Biochemist: The target is DNA damage-inducible protein I from Pseudomonadota: MRVEITVAKTQTLPPGALDALAEELTRRLNEHFPDDEAHVSVRYASANNLTVMGKGKEAREQVSHILQETWESADDWFPQ

The starting antibody Fv, with heavy (HC) and light (LC) chains each numbered sequentially, is: VH: QITLKESGPTLVKPTQTLTLTCTFSGFYNGLFKIIISWIRQPPGKALEWLASISDDDKKSYNPSLKSRLTVTKDTSKNQVVLTMTNMDPVDTATYYCARQIIKYFGYWGQGTLVTVSS VL: DIQMTQSPSSLSTSVGDRVTITCRASQDIDYYLAWYQQKPGKAPKLLIYDASRRQSGVASRFSGSGSGTDFTFTISSLQPEDVATYFCQQAYSSSATFGQGTKLEIK

Co-folded model of the target and the binder:
């Protein structure tokens, strides 16, 4: 399963935040989908976006849910 | 840490208008829309969704209550305000604000009990 | 409105027992169903979303299954801290509706 995330360039995030998000999301997706190794990339772009490849629409909705949880719990995996 | 807290009167007389404020914090802006919902629960009964508002100012209302409900936001204060007109004793309930995770209510305030009586 | 009907209304069982609660929707809601736990005087806590997926931080003894109209929530081995009321919620429509709840007690 390949997951590509873009974060809008208008966001001012601390150094290392995108790499930490990619690492934490990979860990959570591997727990959630143990039979389909996750490959996550996170980069800046003009708009926020999520693309999930190698899975159907149900999986994309689940990845979207997990991404929101991960993003909104940053104090747990990216303190400061 | 996401937090939400409801504030407003705990006692309202019939026919009066109820105004409740949800104050929230700990959201990481920008990746997901902030969608705040109001849900109530009469004592011993099921939860009932009332209204939702997103940070892009899209609003939705429970159709059976829509004529009595208004939801607004103040982004500068991280507040959402629910107004419900013409209160009746059957509207006695605990009122919650909640943050949606996609389609589901993932984070909730502690709730505030509003009693409607003479 | 999509009506959600839970069964049973209450359940009394022993620590270590398997608990099964069912929820039926009045129409096909695909997999758009959640289960919540609510302890007295507290707000609901999301346990299961999309019928079968555990929310982050939820113990593995909690699970859900089903699609369409018939859904099941299971606690594999009841713990003392699981005493609560459990609700289902459909998220198929923008007008969310909830089951009436199942009160779970320990004998």
């Amino acid at each position: 399963m390949r997951v590509e995330i873009t974060v809008a360039k208008t966001q001012t995030l601390p150094p290392g935040a995108l790499d930490a998000l990619a690492e934490e999301l990979t860990r959570r997706l591997n727990e959630h989908f143990p039979d389909d190794e996750a490959h996550v990339s996170v980069r800046y772009a003009s708009a926020n976006n999520l693309t999930v490849m190698g899975k159907g629409k149900e999986a994309r909705e689940q990845v979207s849910h997990i991404l929101q949880e991960t993003w909104e719990s940053a104090d747990d995996w990216f303190p400061q | 840490q996401i937090t939400l807290k409801e504030s407003g009167p705990t006692l309202v007389k019939p026919t009066q208008t109820l105004t409740l404020t949800c104050t929230f914090s700990g959201f990481y802006n920008g990746l997901f829309k902030i969608i705040i919902s109001w849900i109530r629960q009469p004592p011993g009964k099921a939860l009932e969704w009332l209204a939702s508002i997103s940070d892009d100012d899209k609003k939705s209302y429970n159709p059976s209550l829509k004529s009595r409900l208004t939801v607004t936001k103040d982004t500068s204060k991280n507040q959402v305000v629910l107004t419900m007109t013409n209160m009746d004793p059957v509207d006695t309930a605990t009122y919650y604000c909640a943050r949606q995770i996609i389609k589901y209510f993932g984070y909730w305030g502690q709730g505030t009990l509003v009693t409607v009586s003479s | 409105d999509i009506q959600m009907t839970q069964s049973p209304s209450s359940l009394s069982t022993s620590v270590g027992d398997r608990v099964t609660i069912t929820c039926r929707a009045s129409q096909d809601i695909d997999y758009y169903l959640a289960w919540y736990q609510q302890k007295p005087g507290k707000a609901p806590k999301l346990l299961i979303y999309d019928a079968s997926r555990r929310q982050s931080g939820v113990a593995s003894r909690f699970s859900g299954s089903g699609s369409g109209t018939d859904f099941t929530f299971t606690i594999s081995s009841l713990q003392p801290e699981d005493v609560a009321t459990y609700f289902c919620q459909q998220a198929y429509s923008s007008s969310a509706t909830f089951g009436q709840g199942t009160k779970l007690e320990i004998k």

Structural biologist: Every structure and outcome here reflects a computed view of the interface, not a laboratory measurement.

Biochemist: How does predicted affinity respond to HC Y107F with LC Y31F?

Structural biologist: It holds steady, so the start remains our baseline. HC Tyr107 only grazes target Glu69 and Glu72, while phenylalanine rests against Glu72 and Ser73. LC Phe31 still meets target Glu58 but lacks the hydroxyl that bonds to Glu61. Gain and loss may cancel.

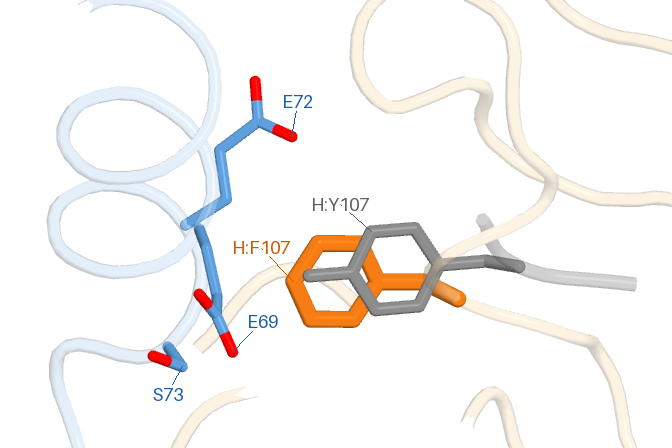
HC Y107F beside target Glu69, Glu72 and Ser73, with the old side chain gray, the new one orange and target residues blue. Dashes in these pictures mark polar contacts in a single prediction; the text goes by what most predictions agree on, which may be fewer bonds.

Biochemist: Which way does LC R53F shift predicted affinity?

Structural biologist: Upward, and this mutant becomes the baseline. Arginine contacts target His32 and hydrogen-bonds to Gln62. Phenylalanine gives up the bond but touches both residues and adds target Phe33, so aromatic packing plausibly explains the gain.

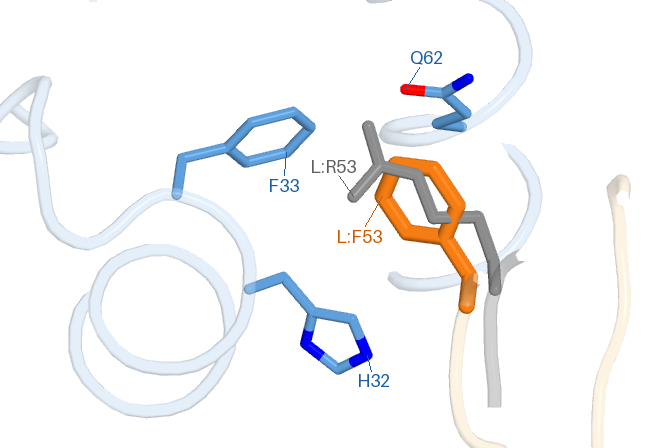
LC R53F beside target His32, Phe33 and Gln62.

Biochemist: Is the target expected to be bound less tightly after HC F32L with LC F53L?

Structural biologist: Yes, much less tightly in the prediction, so neither stays. HC Leu32 keeps target Leu67 and Gln68 but loses Trp71, and LC Leu53 loses target Phe33. Backbone hydrogen bonds from HC Gln100 and Ile102 to target Gln68 also disappear. Leucine may lack the rings' reach, though I cannot apportion the blame.

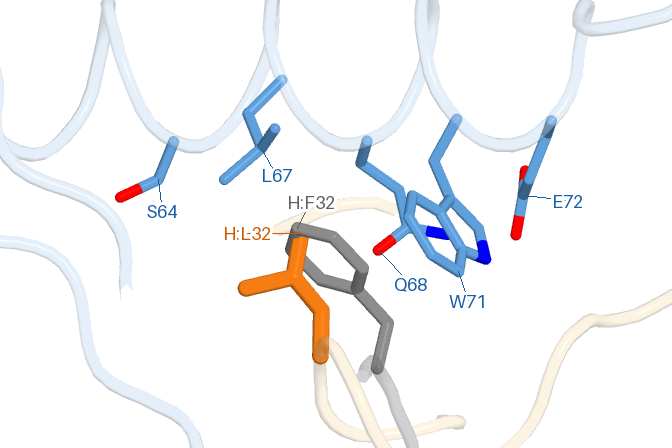
HC F32L beside target Leu67, Gln68 and Trp71.

Biochemist: Does HC Y28L improve predicted recognition?

Structural biologist: No, it is essentially unaffected, and the baseline stands. Leucine lies against target Trp71 as tyrosine does, suggesting that this contact needs no aromatic ring.

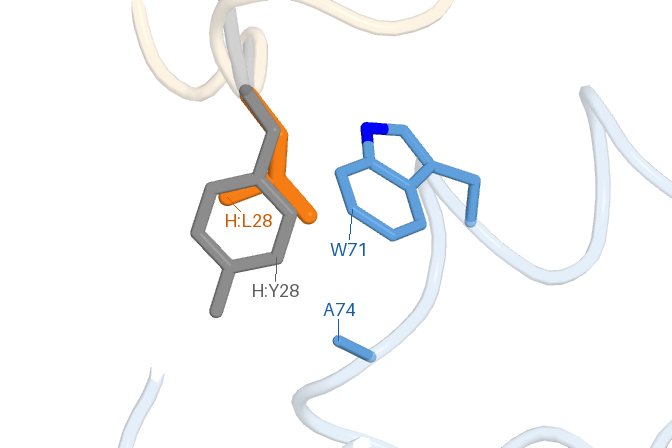
HC Y28L beside target Trp71 and Ala74.

Biochemist: Is the LC Q55E mutant predicted to hold on as well as the baseline?

Structural biologist: Yes, about as well, and we keep glutamine. It hydrogen-bonds to target His65 and Glu69. Glutamate retains the His65 bond but puts a negative charge near Glu69, apparently at little net cost.

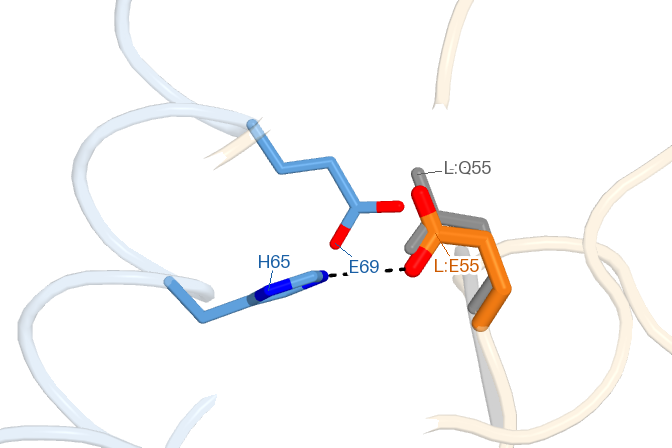
LC Q55E beside target His65 and Glu69.

Biochemist: Is the LC Y49E mutant modelled as a tighter or a looser binder?

Structural biologist: Far looser, so it is dropped. This framework tyrosine sits against target His65. With glutamate, the complex cannot be placed reliably, so I have no new contacts to describe. Replacing a broad ring with a charge near an acidic helix is a possible cause.

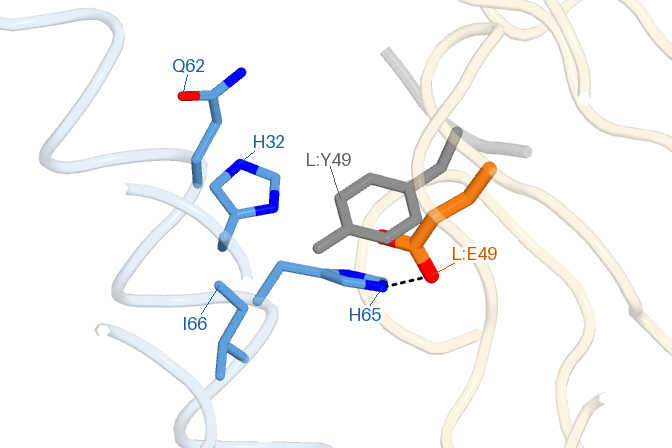
LC Y49E beside target His32, Gln62, His65 and Ile66.

Biochemist: What happens to predicted affinity with LC Y49L?

Structural biologist: It falls, and tyrosine stays. Leucine still meets target His65, but the neighbors shift. Despite some new contacts elsewhere, HC Ile101 loses target His65, HC Ile102 loses target Ser64, and LC Phe53 loses target Phe33. Taken with glutamate, this suggests that hydrophobicity helps but tyrosine's shape matters too.

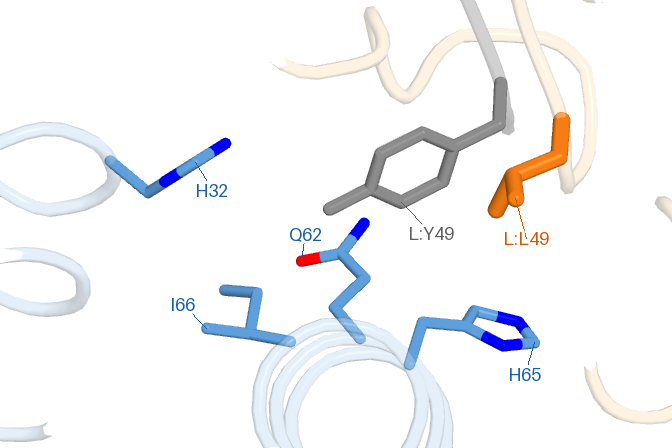
LC Y49L beside target His32, Gln62, His65 and Ile66.

Biochemist: In which direction does HC Y107W move computed affinity?

Structural biologist: Neither, so the baseline is unchanged. Tryptophan lies against target Glu69 and Glu72, which tyrosine only brushes, and the HC Tyr28 backbone gains a bond to target Trp71. The added contact brings no evident benefit.

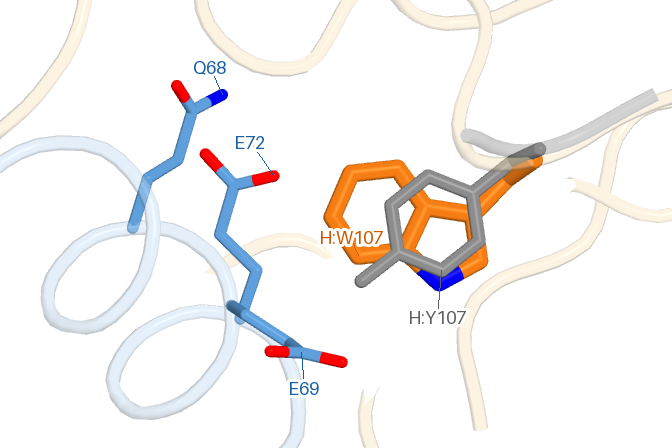
HC Y107W beside target Gln68, Glu69 and Glu72.

Biochemist: Should we expect weaker binding from HC K103L with LC S56D?

Structural biologist: Yes, predicted binding weakens, and both are discarded. HC Leu103 loses lysine's marginal contact with target Glu61. LC Asp56 keeps serine's backbone bond to target Glu69 and gains a salt bridge to Arg28, but sits near the like charges of Glu31 and Glu69. Both changes make the binder more negative, which may suit this acidic surface poorly.

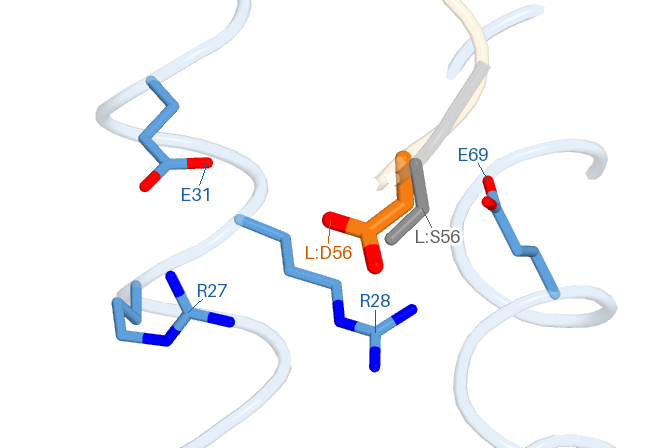
LC S56D beside target Arg28, Glu31 and Glu69.

Biochemist: Does HC Y107N with LC D50E confer better predicted recognition?

Structural biologist: No, it worsens sharply, so the baseline stays. HC Asn107 loses even tyrosine's light touch on the target. LC Glu50 gains a hydrogen bond to target Gln62 but, like aspartate, lies near negatively charged Glu61. LC Gln55 also loses its packing against target Glu69, and LC Ser56 its backbone bond there. Either change could be responsible.

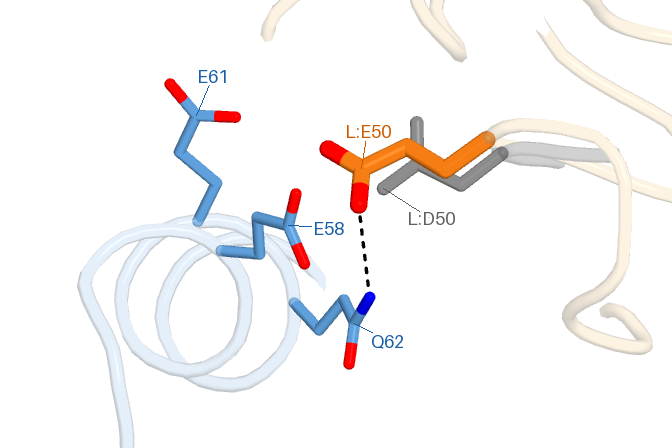
LC D50E beside target Glu58, Glu61 and Gln62.

Biochemist: Does the HC Y28N mutant keep its modelled hold on the target?

Structural biologist: Yes, about equally well, though it is not carried forward. Tyrosine's contact with target Trp71 goes, and asparagine finds no stable partner. As with leucine, the side chain here seems to matter little.

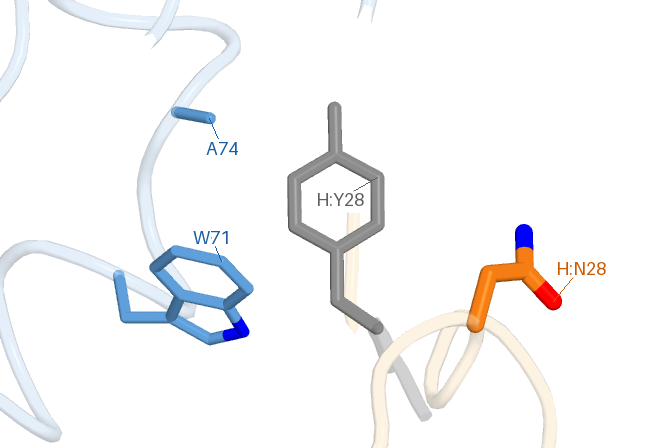
HC Y28N beside target Trp71 and Ala74.

Biochemist: Is HC I102Q with LC F53R predicted to bind more tightly or more loosely?

Structural biologist: More tightly, making this the baseline. HC Gln102 preserves isoleucine's packing against target Ser64 and His65 and its backbone bond to Gln68, while its amide adds hydrogen bonds to Ser64 and Gln68. LC Arg53 trades the target Phe33 contact for its original Gln62 bond. Since only HC I102Q now separates this mutant from the start, glutamine appears to supply the gain, probably by satisfying those polar partners.

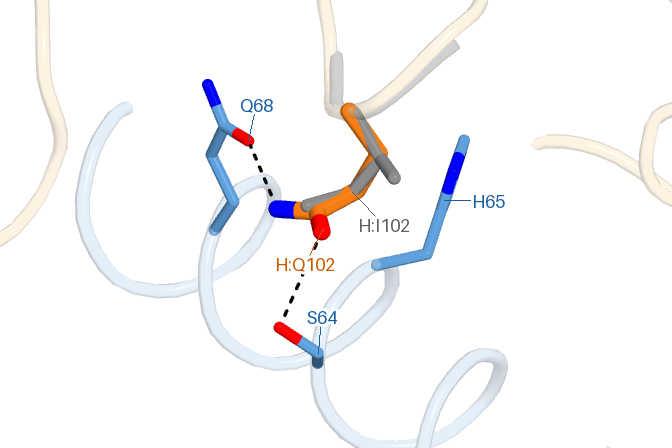
HC I102Q beside target Ser64, His65 and Gln68.

Biochemist: What do HC L31I and LC Y32F together do to predicted affinity?

Structural biologist: It falls steeply, and neither is kept. HC Ile31 touches target Asn48, Leu67 and Trp71 just as leucine does. LC Phe32 loses tyrosine's hydrogen bond to target Glu61 and most of its contact there. That is the more visible loss, but isoleucine's different branching could also contribute.

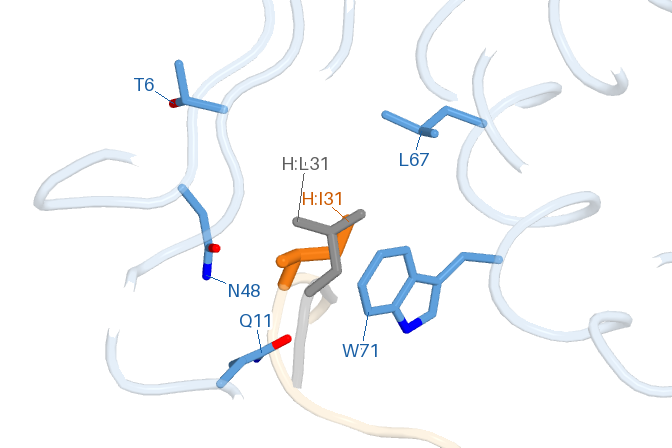
HC L31I beside target Asn48, Leu67 and Trp71.

Biochemist: Which way is HC N29L expected to push affinity?

Structural biologist: Upward, and it joins the baseline. Asparagine only skims target Gln11 and Trp71, whereas leucine settles against Val7 and Trp71. The loop's contacts rearrange: HC Phe27 and Tyr28 gain backbone bonds to target Trp71 and Gln11, respectively, and HC Leu31 exchanges target Leu67 and Trp71 for Asn49. Covering the hydrophobic patch probably helps.

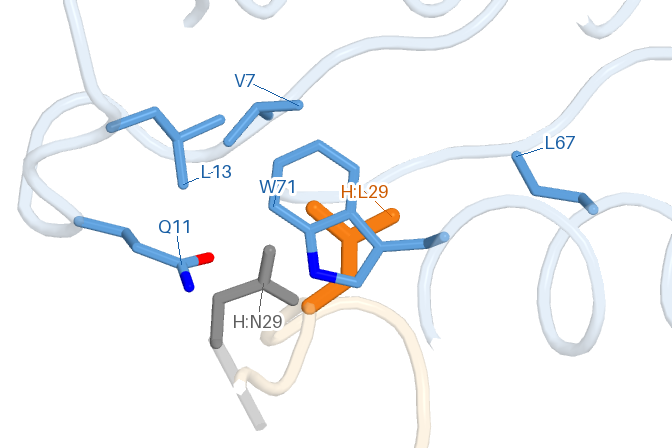
HC N29L beside target Val7, Gln11 and Trp71.

Biochemist: Will predicted binding be less tight after HC F32Y?

Structural biologist: Yes, far less tight, so phenylalanine stays. Both rings contact target Leu67 and Gln68, and the new hydroxyl bonds to the Ser64 backbone. Yet HC Phe27 and Gly30 lose their respective backbone bonds to target Trp71 and Gln11 while picking up other contacts. Accommodating the hydroxyl may displace the loop.

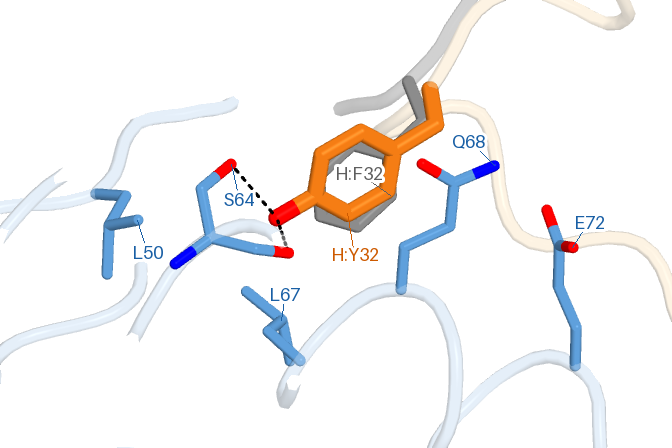
HC F32Y beside target Ser64, Leu67 and Gln68.

Biochemist: Which design ranks best overall?

Structural biologist: The one carrying HC N29L and I102Q, with the starting light chain. It ranks far above the start, and its interface is confidently predicted: VH: QITLKESGPTLVKPTQTLTLTCTFSGFYLGLFKIIISWIRQPPGKALEWLASISDDDKKSYNPSLKSRLTVTKDTSKNQVVLTMTNMDPVDTATYYCARQIQKYFGYWGQGTLVTVSS VL: DIQMTQSPSSLSTSVGDRVTITCRASQDIDYYLAWYQQKPGKAPKLLIYDASRRQSGVASRFSGSGSGTDFTFTISSLQPEDVATYFCQQAYSSSATFGQGTKLEIK

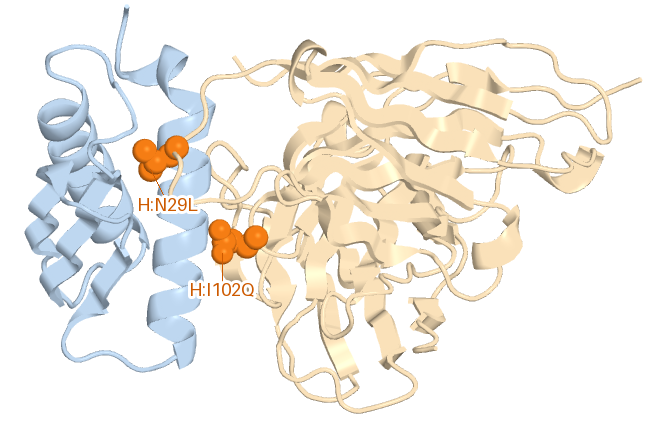
The whole final complex, with the target pale blue, the binder pale orange and the changed side chains, HC Leu29 and Gln102, as orange spheres.

Biochemist: What does this target want from a binder?

Structural biologist: The predictions favor hydrophobic side chains around target Val7, Leu67 and Trp71, notably HC Leu29 and Phe32. Along the helix's polar surface, they favor HC Gln102 bonding to target Ser64 and Gln68, and the LC Tyr49 ring against target His65. The best design also retains the salt bridge from HC Arg99 to target Glu72 and the bond from LC Tyr32 to target Glu61. Phenylalanine outranks arginine at LC 53, but is untested alongside HC Gln102.

HC 28 tolerates leucine or asparagine, HC 107 other aromatics, and LC 55 glutamate. The predictions disfavor leucine or glutamate at LC 49 and tyrosine at HC 32. Less certainly, because those changes come in pairs, they argue against shrinking HC Phe32, removing the LC Tyr32 hydroxyl, or making the binder more negative at HC 103 and LC 56.